Recognition of a Microbacterium DinB family protein by a minibinder

A tryptophan set in a loop is the most distinctive residue of this site on a DinB family protein from an unclassified Microbacterium. Further aromatic side chains lie nearby, along with histidines, arginines and acidic groups. The binder is a helical protein of 65 residues that meets the site mainly through its second helix.

Target sequence: MTDLIALLRRRHTIANSLYLDLLDALPPDRLRARLPGVRSSPVSNHFWCVVGARESYVRAARAGSWQGFDCSLADDEDADQVRAALEQSAAEVDAWLGELDPGDADSIEVALRLLEHETQHHGQLIRYLYAVPLPVPASWVQRYVLEPE

Starting binder sequence: GMTLEELLEEKGISLESLIIKLPSVIKEAQKSGKSLEDAEPEKLEEVIDNFDKLTDEEIYEILFQ

Predicted complex (target, then binder):
Amino acid sequence: MTDLIALLRRRHTIANSLYLDLLDALPPDRLRARLPGVRSSPVSNHFWCVVGARESYVRAARAGSWQGFDCSLADDEDADQVRAALEQSAAEVDAWLGELDPGDADSIEVALRLLEHETQHHGQLIRYLYAVPLPVPASWVQRYVLEPE
Amino acid sequence: GMTLEELLEEKGISLESLIIKLPSVIKEAQKSGKSLEDAEPEKLEEVIDNFDKLTDEEIYEILFQ
Repeated sequence: MTDLIALLRRRHTIANSLYLDLLDALPPDRLRARLPGVRSSPVSNHFWCVVGARESYVRAARAGSWQGFDCSLADDEDADQVRAALEQSAAEVDAWLGELDPGDADSIEVALRLLEHETQHHGQLIRYLYAVPLPVPASWVQRYVLEPE
Repeated sequence: GMTLEELLEEKGISLESLIIKLPSVIKEAQKSGKSLEDAEPEKLEEVIDNFDKLTDEEIYEILFQ
């Protein structure tokens, strides 16, 4: 029988590894890139949002109620700060997941909602990979069955 | 008054989906010490109902000015 908490931790770990691979593939100035010709946030704000959601959802789960969105990442145009924030926030999520009781439906729901948020950003960023374009990491090609450049 | 969570539940909208739509707006609000929860429910509803017709700057002005 598969352990639910182990499955959640694995899925969140995979989601984070994809962000790190993308960040490592980006030229420095691509953090400011937007979709051409349509309304969009810069790539940096997607990373900012991911970090902030990790911090905010974990805070909400520990408090038992939504405490607002707040992100500790100071400069989302600084790749080193973005990487450190992704690594640190992912470690915080993983530690929190490791504390969960699989019978606690409310906490499992928060973990699922956070995973949904992570993967929705992946889907949004796929548009950037094709349209800007951005370098497409091999792990994204493989995970999402993307067309190579 | 009605909270952000209550409005989203009434509208059938997930918080995580709303956050993805507004990262630039939320980031700018945070710089000014504001959050989506500070906006009046009527203004949040106006933004949600008209999202595709508004720029990020217009959304910020509706919610926080």

All structures and outcomes here are computed, with a model's assessment of the interface taking the place of an assay. Each trial makes substitutions in the current lead, which at first is the starting binder.

Trial 1. Consider L15W/F51Y: predicted affinity falls relative to the current lead. Binder Leu15, in the second helix, rests against target Trp66, whereas the larger tryptophan only grazes Trp66 and Tyr57. In the third helix, Tyr51 keeps the phenylalanine's contact with target Arg39 and adds a backbone hydrogen bond to it. Poorer packing at position 15 is a plausible cause, although the pair cannot establish it.

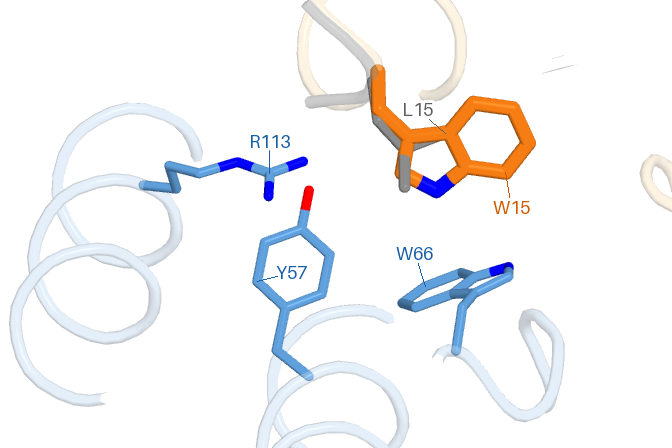
L15W beside target Tyr57, Trp66 and Arg113, with the old side chain gray, the new one orange and target residues blue. These views use one predicted model apiece and draw its polar contacts as dashes; the text follows the consensus of the predictions, so the two can differ.

Trial 2. E16S/L22Q is evaluated for its effect on binding, and the prediction is strongly unfavorable. Binder Glu16 forms a salt bridge with target Arg113, hydrogen bonds to Tyr57 and lies against His117, while binder Leu22 merely brushes Arg39. The variant cannot be placed reliably on the target. Serine lacks both the reach and the charge of glutamate, which makes it the likelier cause, but L22Q may contribute.

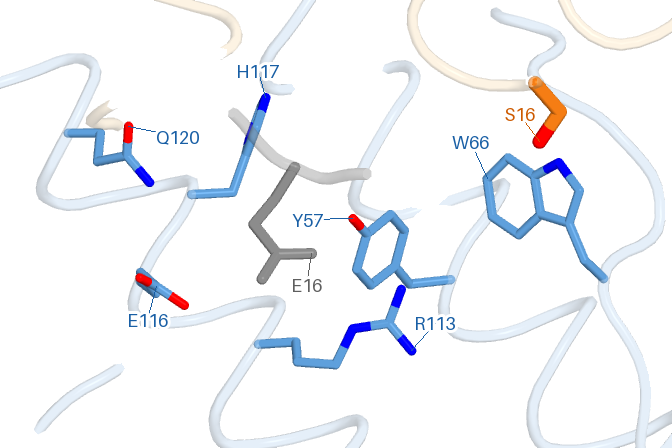
E16S, overlaid on the earlier design's pose, near target Tyr57, Arg113, Glu116 and His117.

Trial 3. With E16R/E37P in place, the binder is predicted to underperform the current lead by a wide margin. Again no dependable binding geometry emerges. Arginine would put a positive charge beside target Arg113, and proline in the binder's loop would remove the carboxylate with which Glu37 hydrogen bonds to target Trp66. Either change could be responsible.

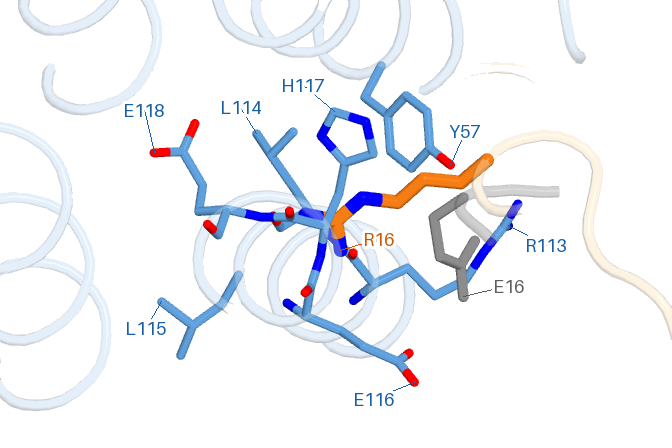
E16R, overlaid on the earlier design's pose, near target Tyr57, Arg113, Glu116 and His117.

Trial 4. In this binder, L15W alone sharply reduces predicted binding. The indole again skims target Tyr57 and Trp66 without reproducing the leucine's packing, so a larger hydrophobic group does not necessarily make a closer fit. The loss exceeds that of trial 1, suggesting that F51Y partly compensated there.

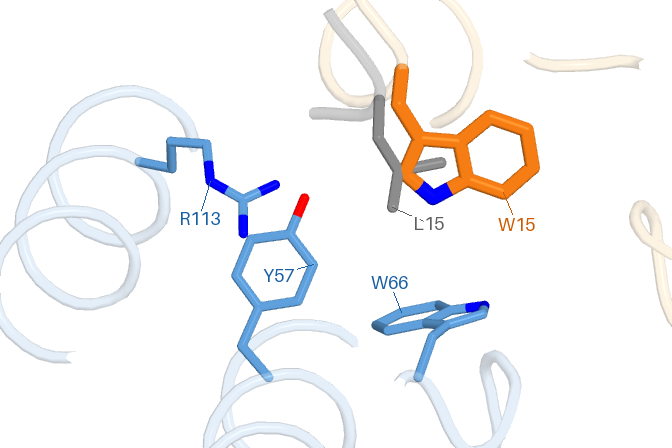
L15W with target Tyr57, Trp66 and Arg113.

Trial 5. Variant L4I/S17T has lower predicted affinity than the current lead. Binder Leu4, in the first helix, has only a glancing contact with target Trp66, and isoleucine has no lasting one. Binder Ser17 hydrogen bonds to target Gln120, but threonine scarcely reaches it. The added methyl group may hinder the hydroxyl's approach, though the two substitutions are not separated.

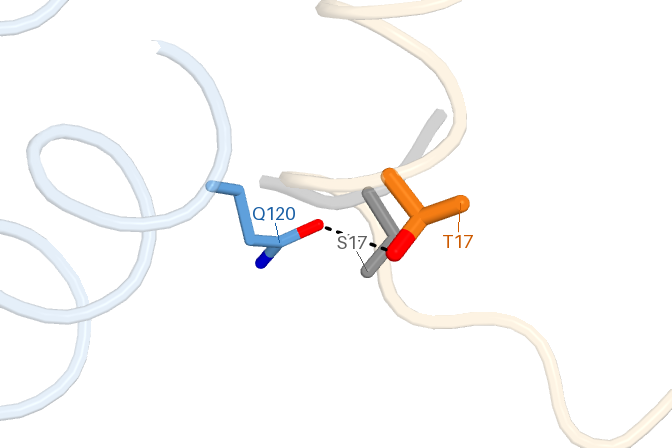
S17T beside target Gln120.

Trial 6. Carrying L15I, the binder forms a modelled interaction much weaker than that of the current lead. Isoleucine makes no persistent target contact, so the packing against target Trp66 disappears. The two side chains are isomers, but isoleucine branches closer to the backbone. Together with L15W, this suggests that position 15 depends on shape more than on hydrophobicity alone.

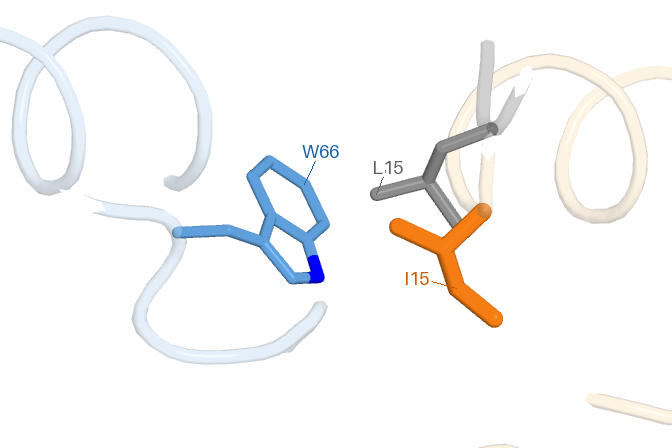
L15I beside target Trp66, with the old binder overlaid on the new pose.

Trial 7. Consider E5D/I19V/E37K: expected affinity drops far below that of the current lead. Binder Glu5 is marginal to the interface, but Ile19 sits against target Trp66 and Phe69, and Glu37 hydrogen bonds to Trp66. Valine shortens the hydrophobic side chain, and lysine cannot accept that hydrogen bond. Because the variant has no trustworthy placement, the loss cannot be apportioned.

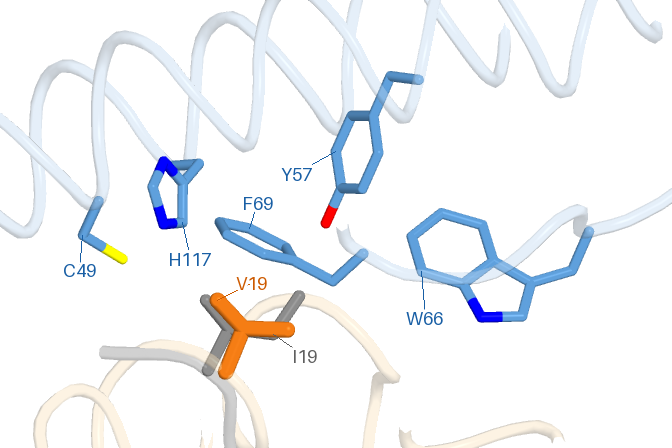
I19V among target Tyr57, Trp66, Phe69 and His117.

Trial 8. D56S is evaluated, and the computed effect on binding is unfavorable. Asp56, in the binder's fourth helix, forms a salt bridge with target Arg39 that the neutral serine cannot make. Binder Ser24 also loses its hydrogen bonds to target Ser41 and Asn45. Binder Leu54 gains a backbone hydrogen bond to Arg39, but this apparently does not replace the charge pair.

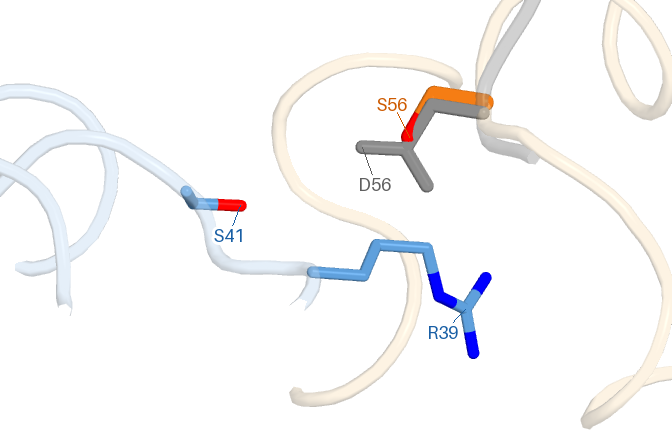
D56S near target Arg39 and Ser41.

Trial 9. With E5D/S17Q/Q30H in place, the binder falls well short of the current lead in predicted binding. Asp5 stays clear of the target, and Gln17 loses the serine's hydrogen bond to target Gln120. Binder His30 still lies against target Trp48 and Asp70, but hydrogen bonds to Asp70 where glutamine reached the backbone of Cys71. As in trial 5, a weaker prediction accompanies replacement of Ser17, without proof that this is the cause.

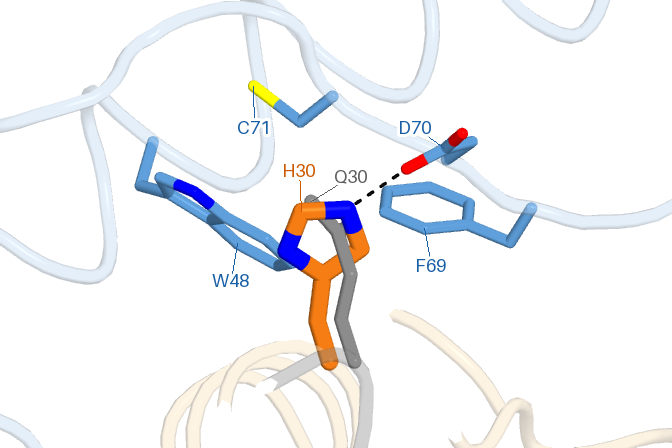
Q30H with target Trp48, Phe69, Asp70 and Cys71.

Trial 10. In this binder, I26R greatly reduces modelled binding. Arginine touches the same target residues as binder Ile26, namely Trp48 and Phe69, so the contacts alone do not explain the result. One possibility is that a charged group gives up water against this aromatic surface without gaining a salt bridge in return.

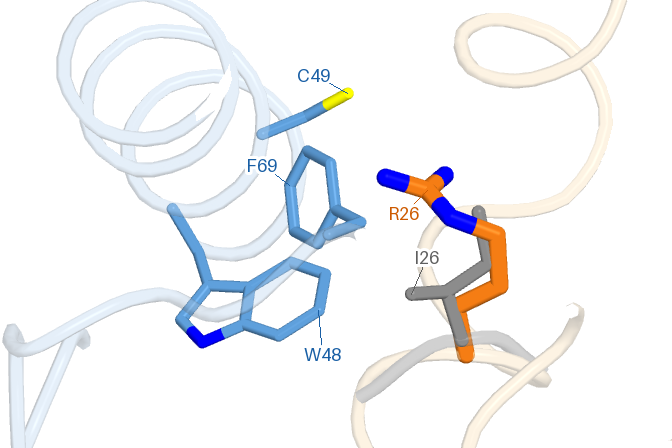
I26R with target Trp48, Cys49 and Phe69.

Trial 11. Variant I20W/K27E has far lower predicted affinity than the current lead. Binder Ile20 fits against target His117, Gln120 and His121, while Lys27 lies along Trp48 and pairs with Asp76. No credible complex is obtained for the variant. Tryptophan may crowd the histidines and glutamate may repel Asp76, and either could suffice.

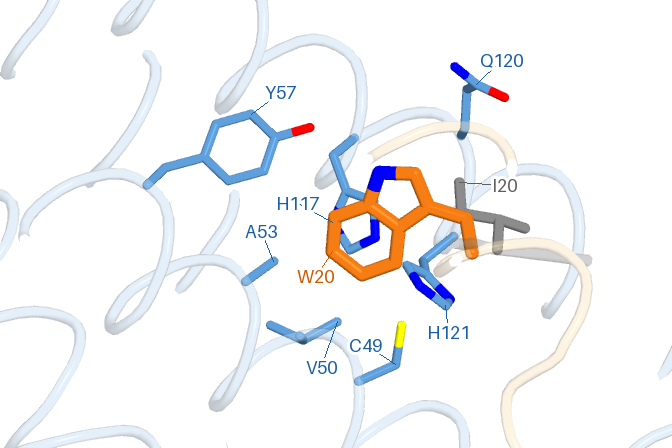
I20W, overlaid on the earlier design's pose, near target Tyr57, His117, Gln120 and His121.

Trial 12. Carrying I19M, the binder forms an interaction predicted to be stronger than that of the current lead. Binder Ile19 contacts target Trp66 and Phe69; methionine keeps Phe69, gives up Trp66 and reaches Tyr57 and His117. Its longer, flexible chain probably adapts well to the space among these rings. The variant becomes the current lead.

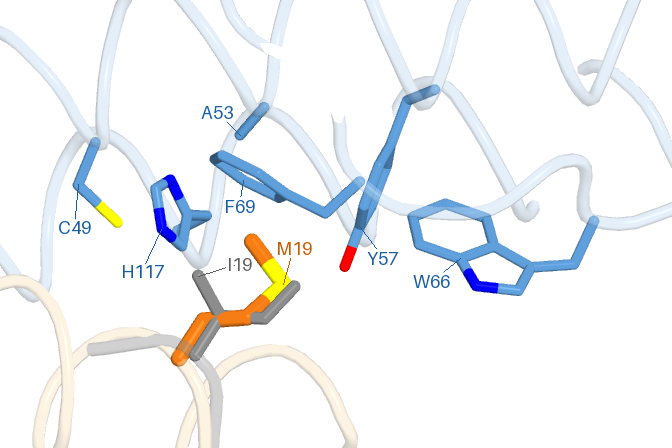
I19M among target Tyr57, Trp66, Phe69 and His117.

Trial 13. Consider M19F/I20Y: computed affinity is much lower than that of the current lead. Binder Phe19 retains target Tyr57 and Phe69 but exchanges His117 for Trp66. Binder Tyr20 retains His117, Gln120 and His121 while losing the contact that Ile20 makes with Gln124 in the current lead. These modest shifts hardly account for so large a loss, but rigid rings at adjacent positions may prevent the helix from seating closely.

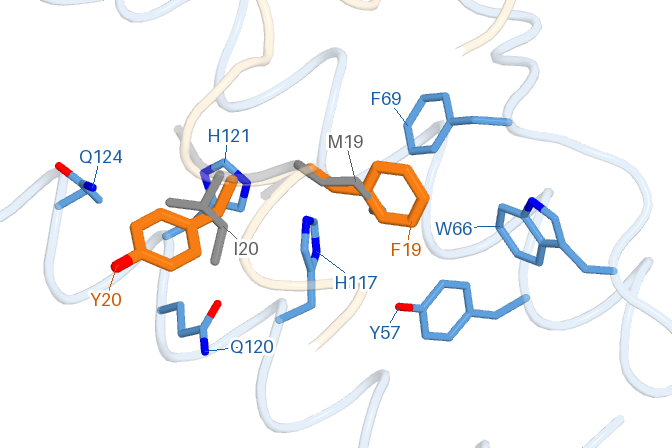
M19F/I20Y with target Tyr57, Trp66, Phe69, His117, Gln120 and His121.

Trial 14. P23S/I26M is evaluated, and the predicted effect on binding is favorable. Binder Pro23 rests against target Ser41, Asn45 and Cys49; serine gives up Ser41, keeps Cys49 and hydrogen bonds to Asn45. Binder Met26 covers target Trp48 and Phe69 as isoleucine did and, unlike arginine, carries no charge. Backbone hydrogen bonds also appear between binder Ser24 and target Asn45, and between binder Phe51 and target Arg39. The gain may come from polar pairing, adaptable packing or both, and the two substitutions pass together into the current lead.

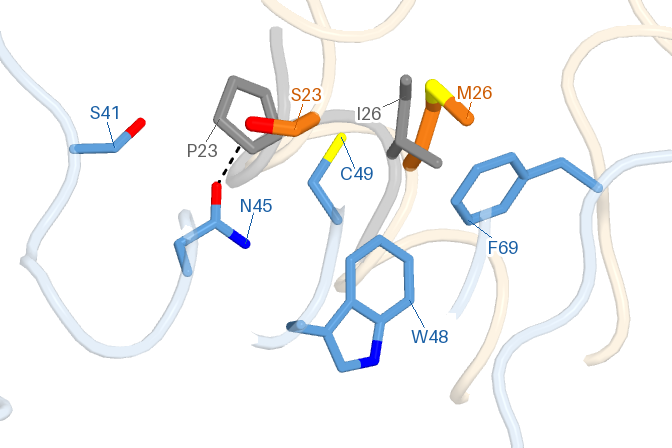
P23S/I26M with target Ser41, Asn45, Trp48, Cys49 and Phe69.

Trial 15. With F51Y in place, the binder roughly matches the current lead in predicted affinity. Both residues lie against target Arg39 and make a backbone hydrogen bond to it, so the hydroxyl adds no evident interaction. That bond was new in trial 1 but is already present here, which may explain why tyrosine now offers nothing. Binder Leu15 slips off target Trp66 without apparent cost, a caution against explaining position 15 by that contact alone. Phe51 is retained.

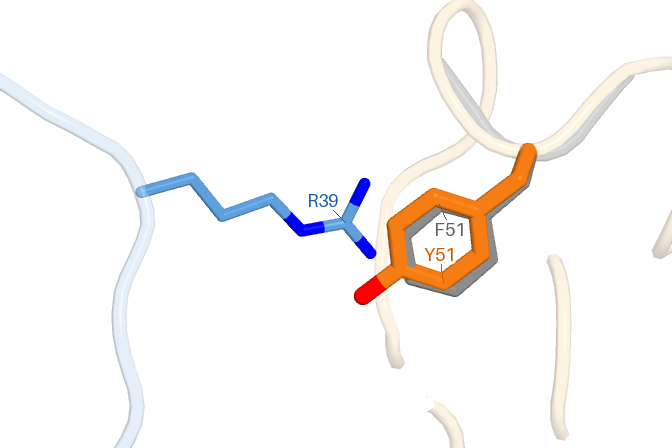
F51Y beside target Arg39.

Trial 16. In this binder, E5M/M19I/S24P boosts predicted binding. Binder Glu5 has no stable target contact, whereas Met5 brings the first helix into contact with target Trp66. The restored Ile19 touches Tyr57, Trp66 and Phe69 but not His117, and binder Leu15 gains contact with Tyr57. Binder Pro24 trades the serine's hydrogen bonds with target Ser41 and Asn45 for packing against Asn45. Fuller hydrophobic coverage of Trp66 may outweigh those losses, but no single substitution can be credited. All three are carried forward.

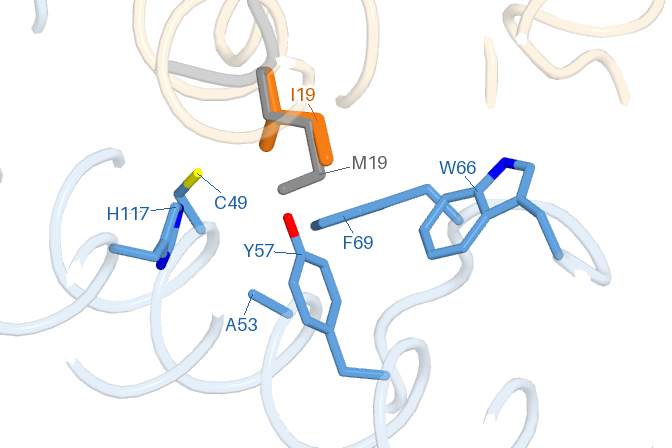
M19I among target Tyr57, Trp66, Phe69 and His117.

The design from trial 16 is the best overall, with a confidently modelled interface and predicted binding far above that of the starting binder. Position 19 has returned to isoleucine, leaving E5M/P23S/S24P/I26M as the net change.

Final binder sequence: GMTLMELLEEKGISLESLIIKLSPVMKEAQKSGKSLEDAEPEKLEEVIDNFDKLTDEEIYEILFQ

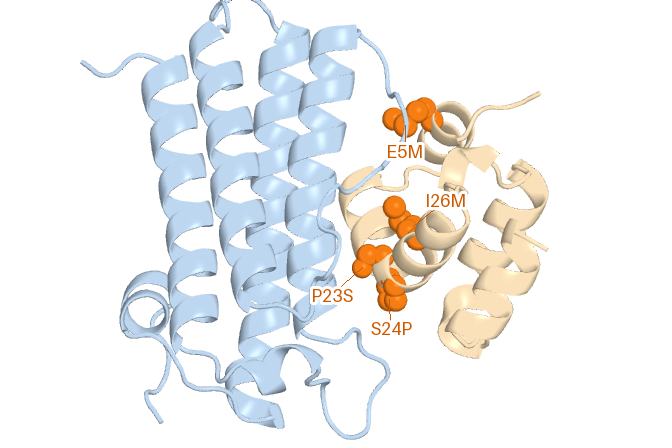
The final complex, with the target pale blue, the binder pale orange and side chains that differ from the start as orange spheres.

For this target, the predictions favor nonaromatic, hydrophobic side chains against its rings. Target Tyr57, Trp66 and Phe69 are covered by leucine at binder position 15 and isoleucine or methionine at 19, with Met5 joining at Trp66. Target Trp48 and Phe69 suit methionine or isoleucine at 26, and His117 and His121 suit isoleucine at 20.

Around this core, the favored designs keep complementary charges: binder Glu16 with target Arg113, Lys27 with Asp76, and Asp56 with Arg39. Binder Ser17, Ser23, Gln30 and Glu37 supply hydrogen bonds to target Gln120, Asn45, the Cys71 backbone and Trp66, respectively. Position 24 accommodates proline, and position 51 accepts phenylalanine or tyrosine.

The clearest things to avoid, according to the predictions, are tryptophan or isoleucine at binder position 15, arginine at 26 and loss of the acid at 56. Aromatic residues at 19 or 20, charge reversals at 16, 27 or 37, and larger residues at 17 are also disfavored, although that evidence comes only from combined substitutions.